# Substitutions in an antibody Fv against the rat cubilin CUB domain

The target is a CUB domain of cubilin from Rattus norvegicus: CGGILSGTQGTFAYHSPNDTYIHNVNCFWIVRTDEEKVLHVTFTFFDLESASNCPREYLQIHDGDSSADFPLGRYCGSRPPQGIHSSANALYFHLYSEYIRSGRGFTARWEAK

The starting Fv, with heavy chain (HC) and light chain (LC) each numbered sequentially: VH: EVTLKESGPALVKPTQTLTLTCTFSGFSLSTSPRGAGWIRQPPGKALEWLANIFWNDKKKYNPSLKNRLTISKDTSKNQVVLTMTNMDPVDTATYYCARAVQFLFDVWGQGTMVTVSS VL: DIQMTQSPSSLSASVGDRVTITCLASEDIYGNLAWYQQKPGKAPKLLIYATWMLDSGVPSRFSGSGSGTDYTLTISSLQPEDFATYYCQQYYTYTPTFGGGTKVEIK

Predicted starting complex, target first:
Amino acid sequence: CGGILSGTQGTFAYHSPNDTYIHNVNCFWIVRTDEEKVLHVTFTFFDLESASNCPREYLQIHDGDSSADFPLGRYCGSRPPQGIHSSANALYFHLYSEYIRSGRGFTARWEAK
Amino acid sequence: EVTLKESGPALVKPTQTLTLTCTFSGFSLSTSPRGAGWIRQPPGKALEWLANIFWNDKKKYNPSLKNRLTISKDTSKNQVVLTMTNMDPVDTATYYCARAVQFLFDVWGQGTMVTVSS
Amino acid sequence: DIQMTQSPSSLSASVGDRVTITCLASEDIYGNLAWYQQKPGKAPKLLIYATWMLDSGVPSRFSGSGSGTDYTLTISSLQPEDFATYYCQQYYTYTPTFGGGTKVEIK
């Protein structure tokens, strides 16, 4: 899971397999575009465990290409993250779960502007 | 340690142009993906955002004030400059500069009080 | 522009009290909300961003919650250094806007 994505637009996703749950999920995506452009991200599906402060299952997004860059937020539950855009030409995504149940995950669409 | 310091006149007459300078220490203004912004606070009133400038020189202005504002930076001096034209007594406020991530302000200067009066 | 309405405008509390401050946005801001603390004669200091994430070095007695248009700052056990004015700020749009502030005073 995870990967490095580049270009002007694209999609990436994680969807847990049917009738299973996966322990200790750690998936990382870097989305990168041309140096002059910024990224905008829309989620068309999002469903992670709902809990205060997302302690066990979350998607965390950083404004840059590494986990050392400023965290824009940590997201869980069924409400898709909104208003996700980069300051520069990259975004970093970290999906963490202690265990992820069947039917959970997300689908993200990104576009360079 | 990142610190910011505002400098400029304490008193400006109506119709004059205000020029404020913000000097950064411990942080380079060319650092991607950070930026700088200016926010003002009239005495006893709420904060009002004025403008941002980003590491790549992109600029954003408060739409209600954009015809009066110019923001620029000098990376060799590590400074950000705000110019505001046609000052009026209602513009009397403390003016802050701040380091920005997008439109979130994580480090602020002490602020400088600017009074606009005859 | 998105209007931010804070309540109460002021409150009096004792050391050790639980304090709750509310911030209402005129439209959905999707969790793009920050809280700042400002002491008299000082600049604002970032406390919380993304509704609930503590900035580095902020004590754990501060917490944030909310969604949609309704957001809350809570101080679980008020300390002497917490007497200040607190501001919320949305950064969902390219025109960030601030609440009117809540002054927390010693009883």
């Amino acid at each position: 899971c995870g990967g490095i994505l580049s270009g002007t637009q694209g999609t990436f996703a994680y969807h847990s397999p049917n009738d299973t749950y996966i322990h200790n999920v750690n998936c990382f995506w870097i989305v990168r575009t041309d140096e002059e452009k910024v990224l905008h991200v829309t989620f068309t599906f999002f469903d992670l465990e709902s809990a205060s402060n997302c302690p066990r299952e979350y998607l965390q997004i950083h404004d840059g290409d590494s986990s050392a860059d400023f965290p824009l937020g940590r997201y869980c539950g069924s409400r898709p993250p909104q208003g996700i855009h980069s300051s520069a030409n990259a975004l970093y995504f970290h999906l963490y779960s202690e265990y992820i149940r069947s039917g959970r995950g997300f689908t993200a669409r990104w576009e360079a502007k | 340690e990142v610190t910011l310091k505002e400098s400029g006149p304490a008193l400006v007459k109506p119709t004059q142009t205000l020029t404020l300078t913000c000097t950064f220490s411990g942080f380079s203004l060319s650092t991607s993906p950070r930026g700088a912004g200016w926010i003002r606070q009239p005495p006893g009133k709420a904060l009002e955002w004025l403008a941002n400038i980003f590491w790549n020189d992109k600029k954003k202005y408060n739409p209600s004030l954009k015809n009066r504002l110019t923001i620029s930076k000098d990376t060799s001096k590590n400074q950000v400059v705000l110019t505001m034209t046609n000052m009026d007594p209602v513009d009397t406020a403390t003016y802050y500069c701040a380091r920005a991530v997008q439109f979130l302000f994580d480090v602020w200067g002490q602020g400088t009080m600017v009074t606009v009066s005859s | 522009d998105i209007q931010m309405t804070q309540s109460p405008s002021s409150l009096s509390a004792s050391v050790g009290d639980r304090v709750t401050i509310t911030c209402l946005a005129s439209e959905d801001i999707y969790g793009n909300l920050a809280w700042y603390q400002q002491k008299p004669g000082k600049a604002p200091k970032l406390l919380i961003y993304a509704t609930w994430m503590l900035d580095s070095g902020v004590p754990s007695r501060f917490s944030g919650s909310g969604s949609g248009t309704d957001y809350t700052l809570t101080i679980s056990s008020l300390q002497p250094e917490d007497f200040a004015t607190y501001y919320c700020q949305q950064y969902y749009t390219y025109t960030p806007t601030f609440g009117g502030g809540t002054k927390v005073e010693i009883k």

The structures and binding effects described here may be plausible, but all are computed and none is measured.

## HC K58N

Replacing HC Lys58 in CDR-H2 with asparagine is predicted to impair binding. The lysine has no consistent contact with cubilin, and the variant cannot be placed reliably on the target, so the contacts do not explain the loss. The starting design remains the parent sequence, the best so far and the base for the next variant.

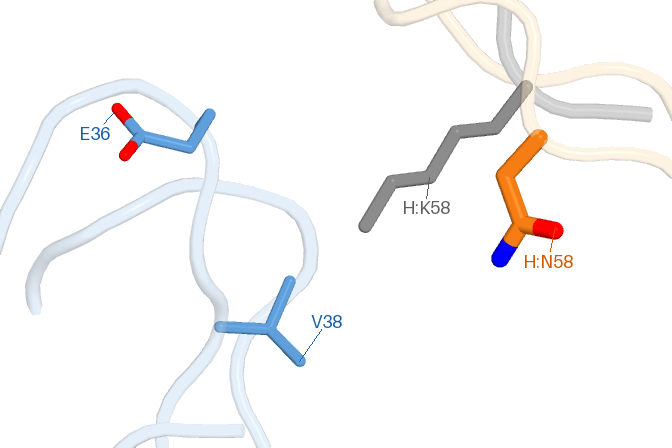
HC K58N, with the old side chain in gray, the new one in orange and target residues Glu36 and Val38 in blue. In every panel, a dashed line is a polar contact in that particular model; some don't hold up in repeat predictions, and the text doesn't count them.

## HC L104Y

HC L104Y, in CDR-H3, is predicted to impair binding severely. In the parent sequence, HC Leu104 makes a hydrophobic contact with Phe70, on a cubilin loop. The tyrosine variant yields no dependable model of the complex, but a larger ring with a polar hydroxyl may fit poorly in a space that suits leucine. Leucine stays.

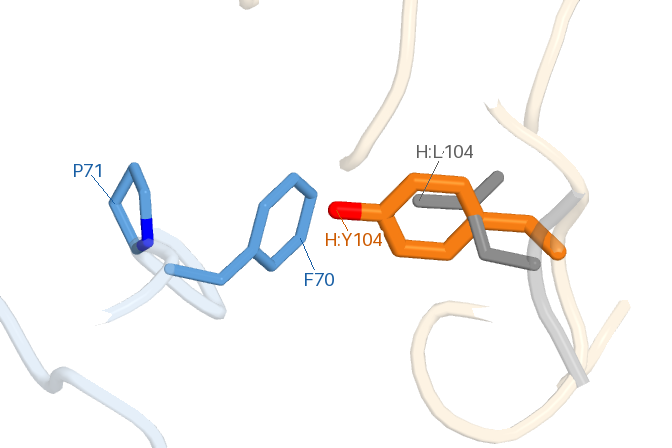
HC L104Y beside target Phe70 and Pro71, with the variant superimposed on the parent's pose.

## HC P33H + LC D28Y

Together, HC P33H in CDR-H1 and LC D28Y in CDR-L1 are predicted to impair binding greatly. HC Pro33 rests against target Ser87, while LC Asp28 forms a salt bridge with target Arg79. The variant gives up both a backbone-restraining proline and a paired negative charge, and its position on cubilin is uncertain. Either substitution could be responsible, and neither is kept.

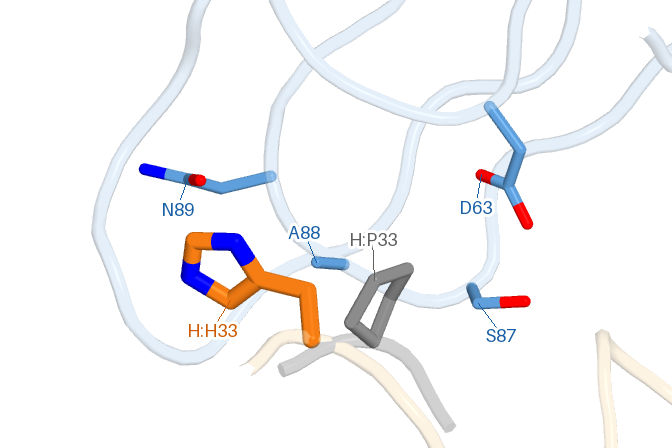
HC P33H with target Asp63, Ser87, Ala88 and Asn89.

## HC N56R

Arginine in place of HC Asn56, in CDR-H2, is predicted to improve binding. The asparagine has no lasting partner, whereas the arginine hydrogen bonds to the backbone of target Glu35 and Lys37 and lies along Glu36 and Lys37. A long, positive side chain probably suits this loop because it can reach the backbone carbonyls and complement the two glutamates.

Elsewhere, HC Gln102 loses its hydrogen bond to target Asp63, and LC Met53 loses contact with target Arg74. HC N56R enters the parent sequence.

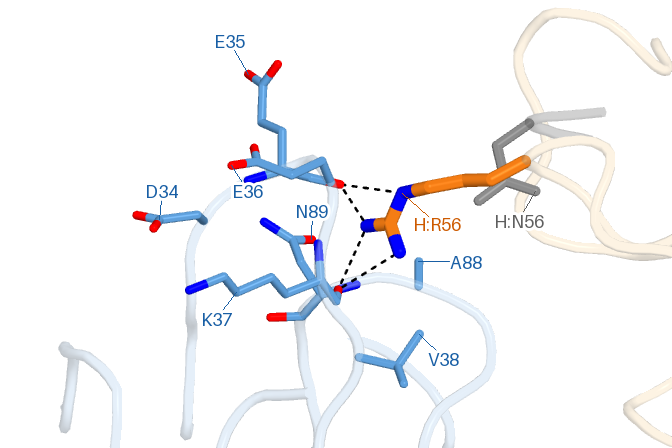
HC N56R with the target stretch from Asp34 to Val38, plus target Ala88 and Asn89.

## LC M53Y + LC D55F

The CDR-L2 pair LC M53Y + LC D55F is predicted to improve binding. LC Met53 touches target Pro71 and Gly73, and the tyrosine that replaces it lies against Pro71 and Arg74. LC Asp55 has no regular contact, but phenylalanine there reaches target Phe70. Nearby, framework residue LC Tyr49 gains a hydrogen bond to the backbone of target Pro71 and a contact with Leu72.

Aromatic rings may cover this hydrophobic stretch more fully, although the variant does not separate the two contributions. Both substitutions are carried forward.

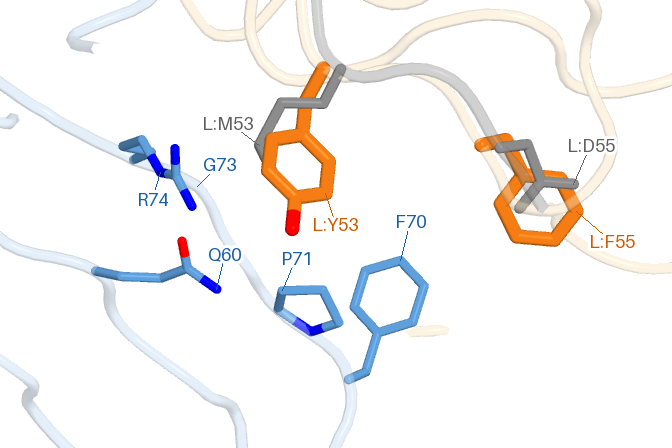
LC M53Y + LC D55F with target Gln60, Phe70, Pro71, Gly73 and Arg74.

## HC R56N

Returning HC Arg56 to asparagine is predicted to impair binding. In this parent sequence, the arginine hydrogen bonds to the backbone of target Glu35 and leans on Glu35 and Glu36. Asparagine keeps none of this, and added contacts from HC Pro33 to target Ser87 and from LC Trp52 to target Cys54 do not appear to compensate. Arginine is thus favored in a second background and is retained.

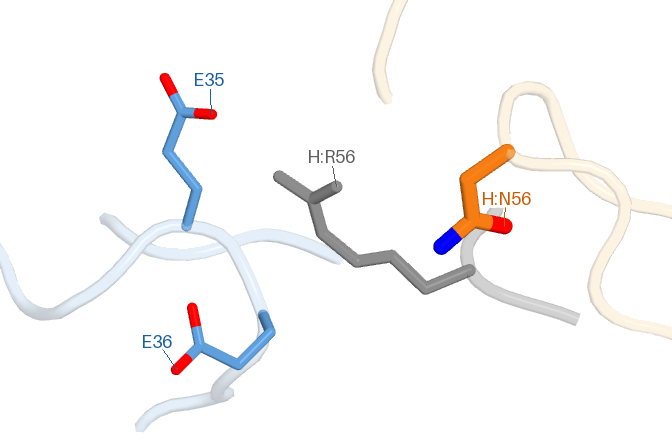
HC R56N next to target Glu35 and Glu36.

## LC N32S + LC W52N

Combining LC N32S in CDR-L1 with LC W52N in CDR-L2 is predicted to impair binding sharply. LC Asn32 hydrogen bonds to the backbone of target Gln82, a bond the shorter serine does not make. LC Trp52 lies against target Asn53 and Arg74, while asparagine only grazes Asn53. Both sites lose contact, so the damage cannot be assigned to one of them. The parent sequence is unchanged.

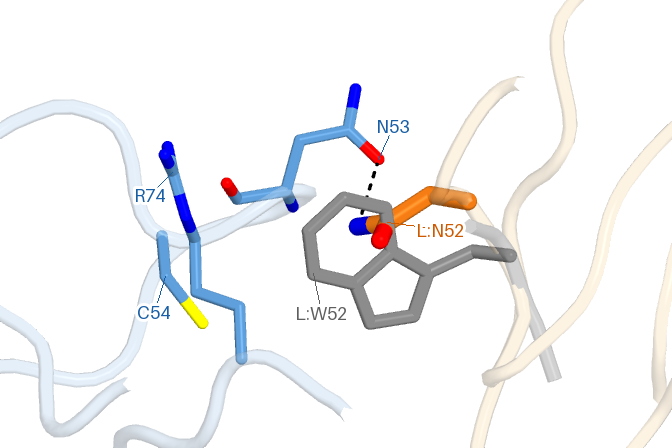
LC W52N with target Asn53, Cys54 and Arg74.

## HC R56A + LC W52S

The variant HC R56A + LC W52S is predicted to impair binding by a wide margin. It removes the arginine that engages target Glu35 and Glu36, along with the indole ring that meets target Asn53 and Arg74. No trustworthy bound arrangement emerges. Small side chains presumably cannot reach across either gap, though the share of each is unknown, and the pair is dropped.

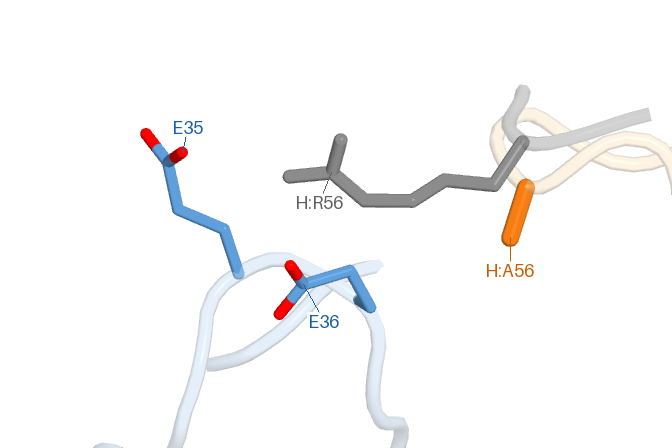
HC R56A near target Glu35 and Glu36.

## LC D28I

On its own, LC D28I is predicted to impair binding. The salt bridge from LC Asp28 to target Arg79 disappears, and isoleucine finds no stable contact in its place. LC Trp52 picks up a contact with target Cys54, but the lost charge pair seems to matter more, since a hydrocarbon side chain cannot balance the arginine's charge. Aspartate stays.

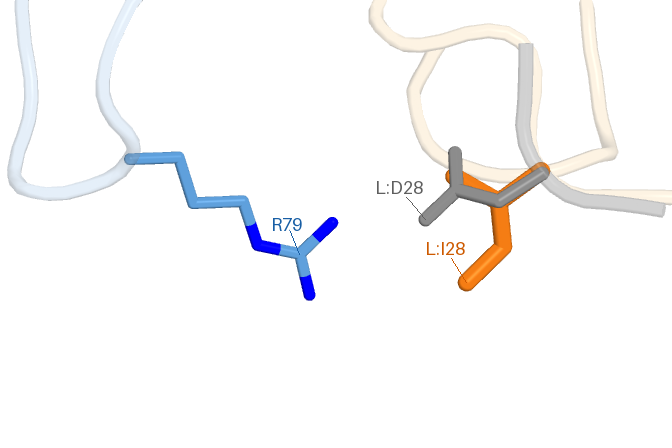
LC D28I and target Arg79.

## HC Q102A

Trimming HC Gln102 in CDR-H3 to alanine is predicted to impair binding heavily. The glutamine sits against target His85 and hydrogen bonds to both its backbone and its side chain. The variant's placement is unreliable, but a methyl group can make neither bond, which suggests that the amide is an important polar anchor. The substitution is not kept.

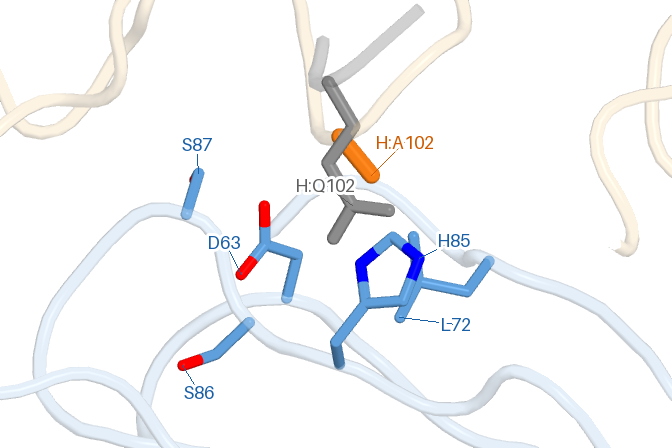
HC Q102A with target Asp63, Leu72, His85, Ser86 and Ser87.

## HC Q102Y + LC W52S

Pairing HC Q102Y with LC W52S is predicted to impair binding severely. The parent residues engage target His85 on the HC side and target Asn53 and Arg74 on the LC side, and the variant's model is too uncertain to show new contacts. Tyrosine may be too bulky and rigid to reproduce the glutamine's hydrogen bonds, but losing the tryptophan could also account for the result. Neither substitution is adopted.

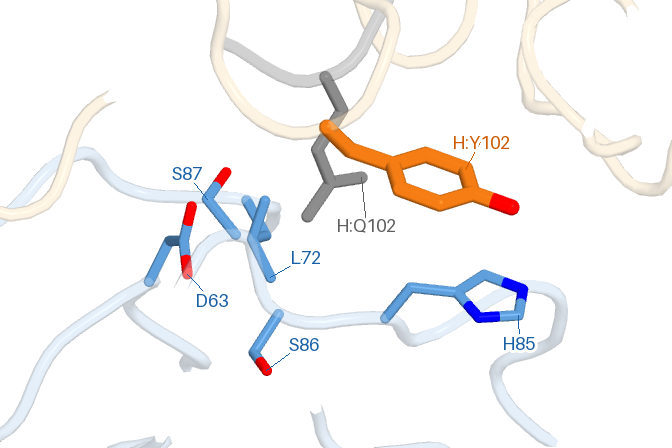
HC Q102Y among target Asp63, Leu72, His85, Ser86 and Ser87.

## LC T93P

Proline in place of LC Thr93, in CDR-L3, is predicted to improve binding. Neither residue makes a persistent contact with cubilin, so direct interactions do not explain the gain. One possibility is that proline restricts the loop backbone and steadies the neighboring LC Tyr92, which does touch the target. LC T93P joins the parent sequence.

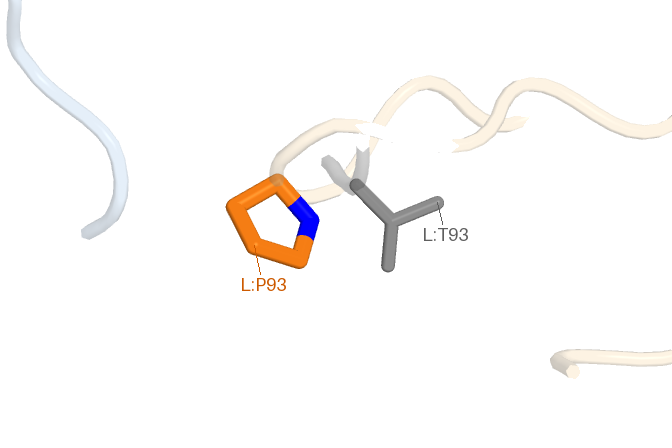
LC T93P, with no target residue close enough to be drawn.

## LC W52L

As a single substitution, LC W52L is predicted to impair binding greatly. Tryptophan spans target Asn53 and Arg74, whereas leucine just brushes Asn53. Hydrophobic character alone therefore seems insufficient. The site probably needs the broad, flat indole, a shape well suited to lying against amide and guanidinium groups. Tryptophan is retained.

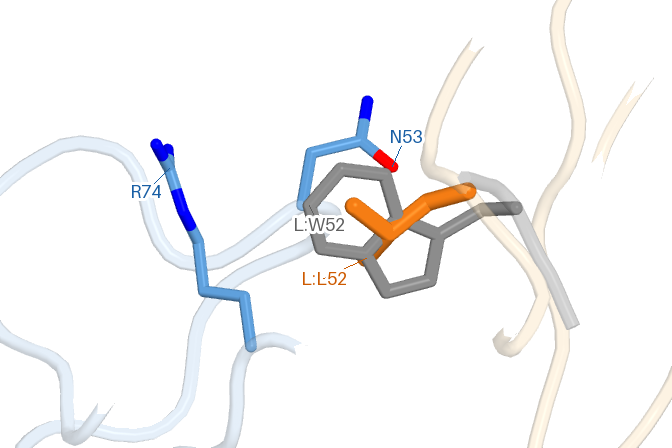
LC W52L beside target Asn53 and Arg74.

## LC Y30F + LC W52P

LC Y30F in CDR-L1, made together with LC W52P, is predicted to impair binding sharply. Phenylalanine preserves the tyrosine's contact with target Gln82 and adds one with Arg79. Proline loses target Arg74 and keeps only a marginal contact with Asn53. Given the result for LC W52L, the missing tryptophan is the likelier cause, but the effect of LC Y30F alone is unknown. Both are discarded.

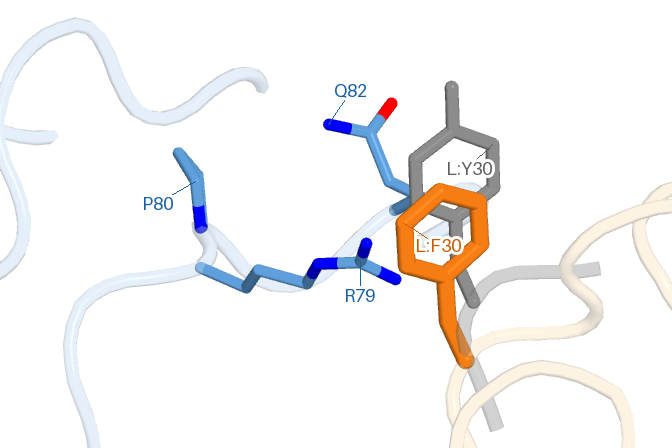
LC Y30F with target Arg79, Pro80 and Gln82.

## HC L104V

Shortening HC Leu104 to valine is predicted to impair binding heavily. Valine still touches target Phe70, as leucine does. Elsewhere, HC Gln102 gains a contact with target Leu72, and LC Tyr92 loses one with target Gly83. These small shifts do not readily explain so large an effect. Since tyrosine also fares badly here, the position may require leucine's particular length and branching, and leucine remains.

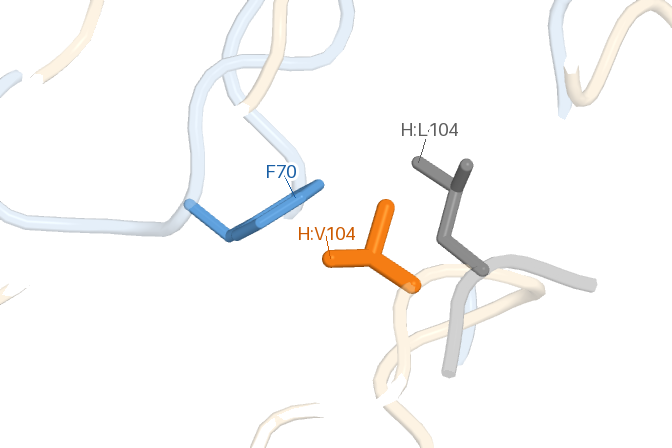
HC L104V next to target Phe70.

## LC Y30R

Exchanging LC Tyr30 for arginine is predicted to impair binding severely. The tyrosine rests on target Gln82, while arginine only skims Gln82 and Gly83. The losses extend further: LC Asp28 no longer pairs with target Arg79, and LC Tyr92 comes away from target Gln82 and Gly83. Removing the ring and placing a positive charge near target Arg79 may unsettle this whole patch. The parent sequence keeps tyrosine.

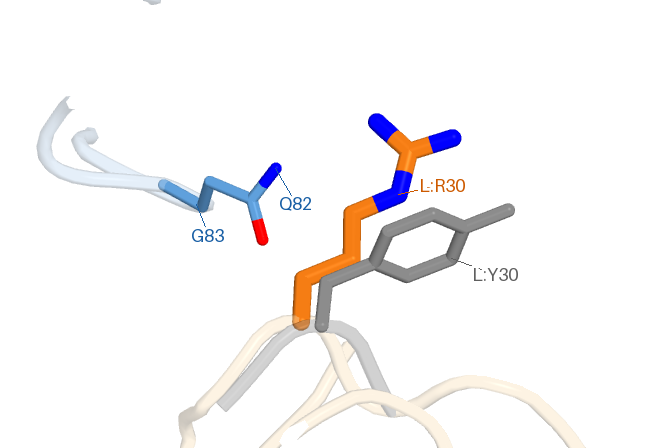
LC Y30R with target Gln82 and Gly83, with the parent superimposed on the variant's pose.

## HC K58R + LC Y53M

HC K58R, combined with the reversion LC Y53M, is predicted to improve binding. Where lysine has no consistent partner, HC Arg58 hydrogen bonds to the backbone of target Glu36 and Lys113 and touches Val38. Nearby, HC Arg56 gains a salt bridge with target Glu35. Lysine and arginine carry the same charge, so any benefit at this position likely comes from the guanidinium group's wider array of hydrogen bond donors.

LC Met53 gives up the tyrosine's hydrogen bond to target Gln60 and its contact with Pro71, lying against Gly73 and Arg74. The new HC contacts offer a plausible explanation for the gain, but neither substitution is tested alone. Both are carried forward.

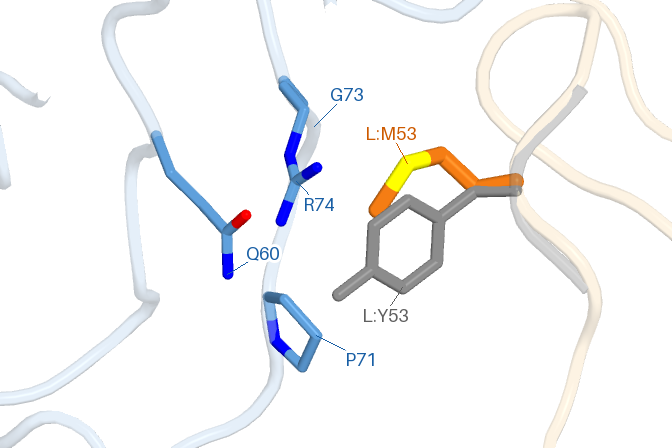
LC Y53M with target Gln60, Pro71, Gly73 and Arg74.

## HC Q102T + LC Y92W

Making HC Q102T in CDR-H3 alongside LC Y92W in CDR-L3 is predicted to impair binding. Threonine stays against target His85 but loses the glutamine's hydrogen bonds, while tryptophan meets target Gln82 and Gly83 as the tyrosine does. HC Val101 gains a contact with target Asp63, and HC Arg58 loses its contact with target Val38. The missing hydrogen bonds are a reasonable suspect, in line with HC Q102A, although the larger LC ring may contribute. The parent sequence stands.

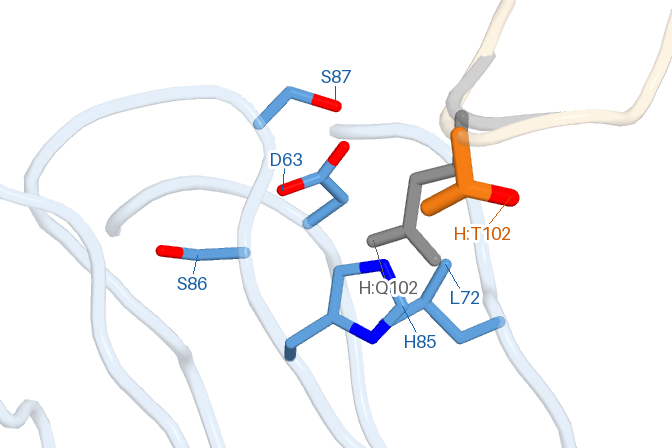
HC Q102T with target Asp63, Leu72, His85, Ser86 and Ser87.

## HC N56R + HC K58R + LC D55F + LC T93P

The best design of the series carries these four substitutions, with LC Met53 back as it began. The combination is predicted to improve binding greatly over the starting Fv, and its interface is modelled with confidence.

Final sequence: VH: EVTLKESGPALVKPTQTLTLTCTFSGFSLSTSPRGAGWIRQPPGKALEWLANIFWRDRKKYNPSLKNRLTISKDTSKNQVVLTMTNMDPVDTATYYCARAVQFLFDVWGQGTMVTVSS VL: DIQMTQSPSSLSASVGDRVTITCLASEDIYGNLAWYQQKPGKAPKLLIYATWMLFSGVPSRFSGSGSGTDYTLTISSLQPEDFATYYCQQYYPYTPTFGGGTKVEIK

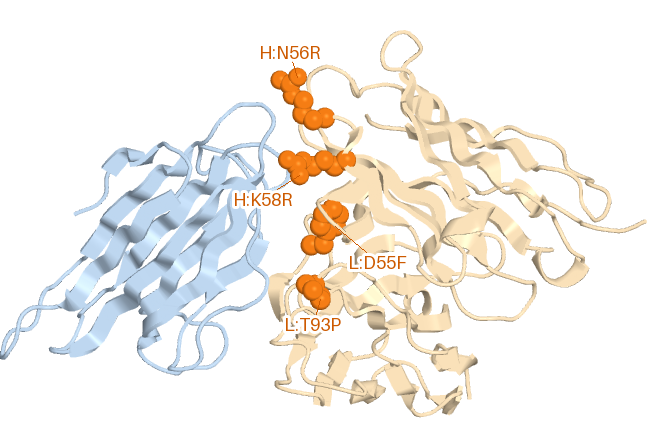
The whole final complex, with cubilin in pale blue, the Fv in pale orange and the side chains that differ from the start as orange spheres.

## What the predictions favor against this domain

The predictions favor arginine at HC positions 56 and 58, facing cubilin's acidic Glu35–Glu36 loop. In the final model, HC Arg56 forms a salt bridge there and HC Arg58 bonds to the target backbone, while HC Trp55 covers target Glu35, Ala88 and Asn89. The evidence is firmer for HC Arg56, which is tested alone in both directions.

In CDR-H3, they favor glutamine at HC position 102 to hydrogen bond with target His85, and leucine at HC position 104 against target Phe70, which also meets HC Val101 and LC Tyr49.

On the LC, they favor large flat side chains: Trp52 against target Asn53 and Arg74, and Tyr30 and Tyr92 around target Gln82, whose backbone bonds to LC Asn32. LC Pro93 is preferred despite making no direct contact. LC Asp28 is preferred to isoleucine, and LC Phe55 comes from a favorable pair, though neither is among the final model's steady contacts.

The substitutions most clearly to avoid, each predicted to impair binding greatly on its own, are HC Q102A, HC L104Y, HC L104V, LC Y30R and LC W52L. Every variant that shrinks LC Trp52 fares very poorly, and asparagine is disfavored at HC positions 56 and 58. Overall, the predictions favor preserving the close-fitting hydrophobic contacts and the hydrogen bonds to target His85, while reaching toward the acidic loop with long, positively charged side chains.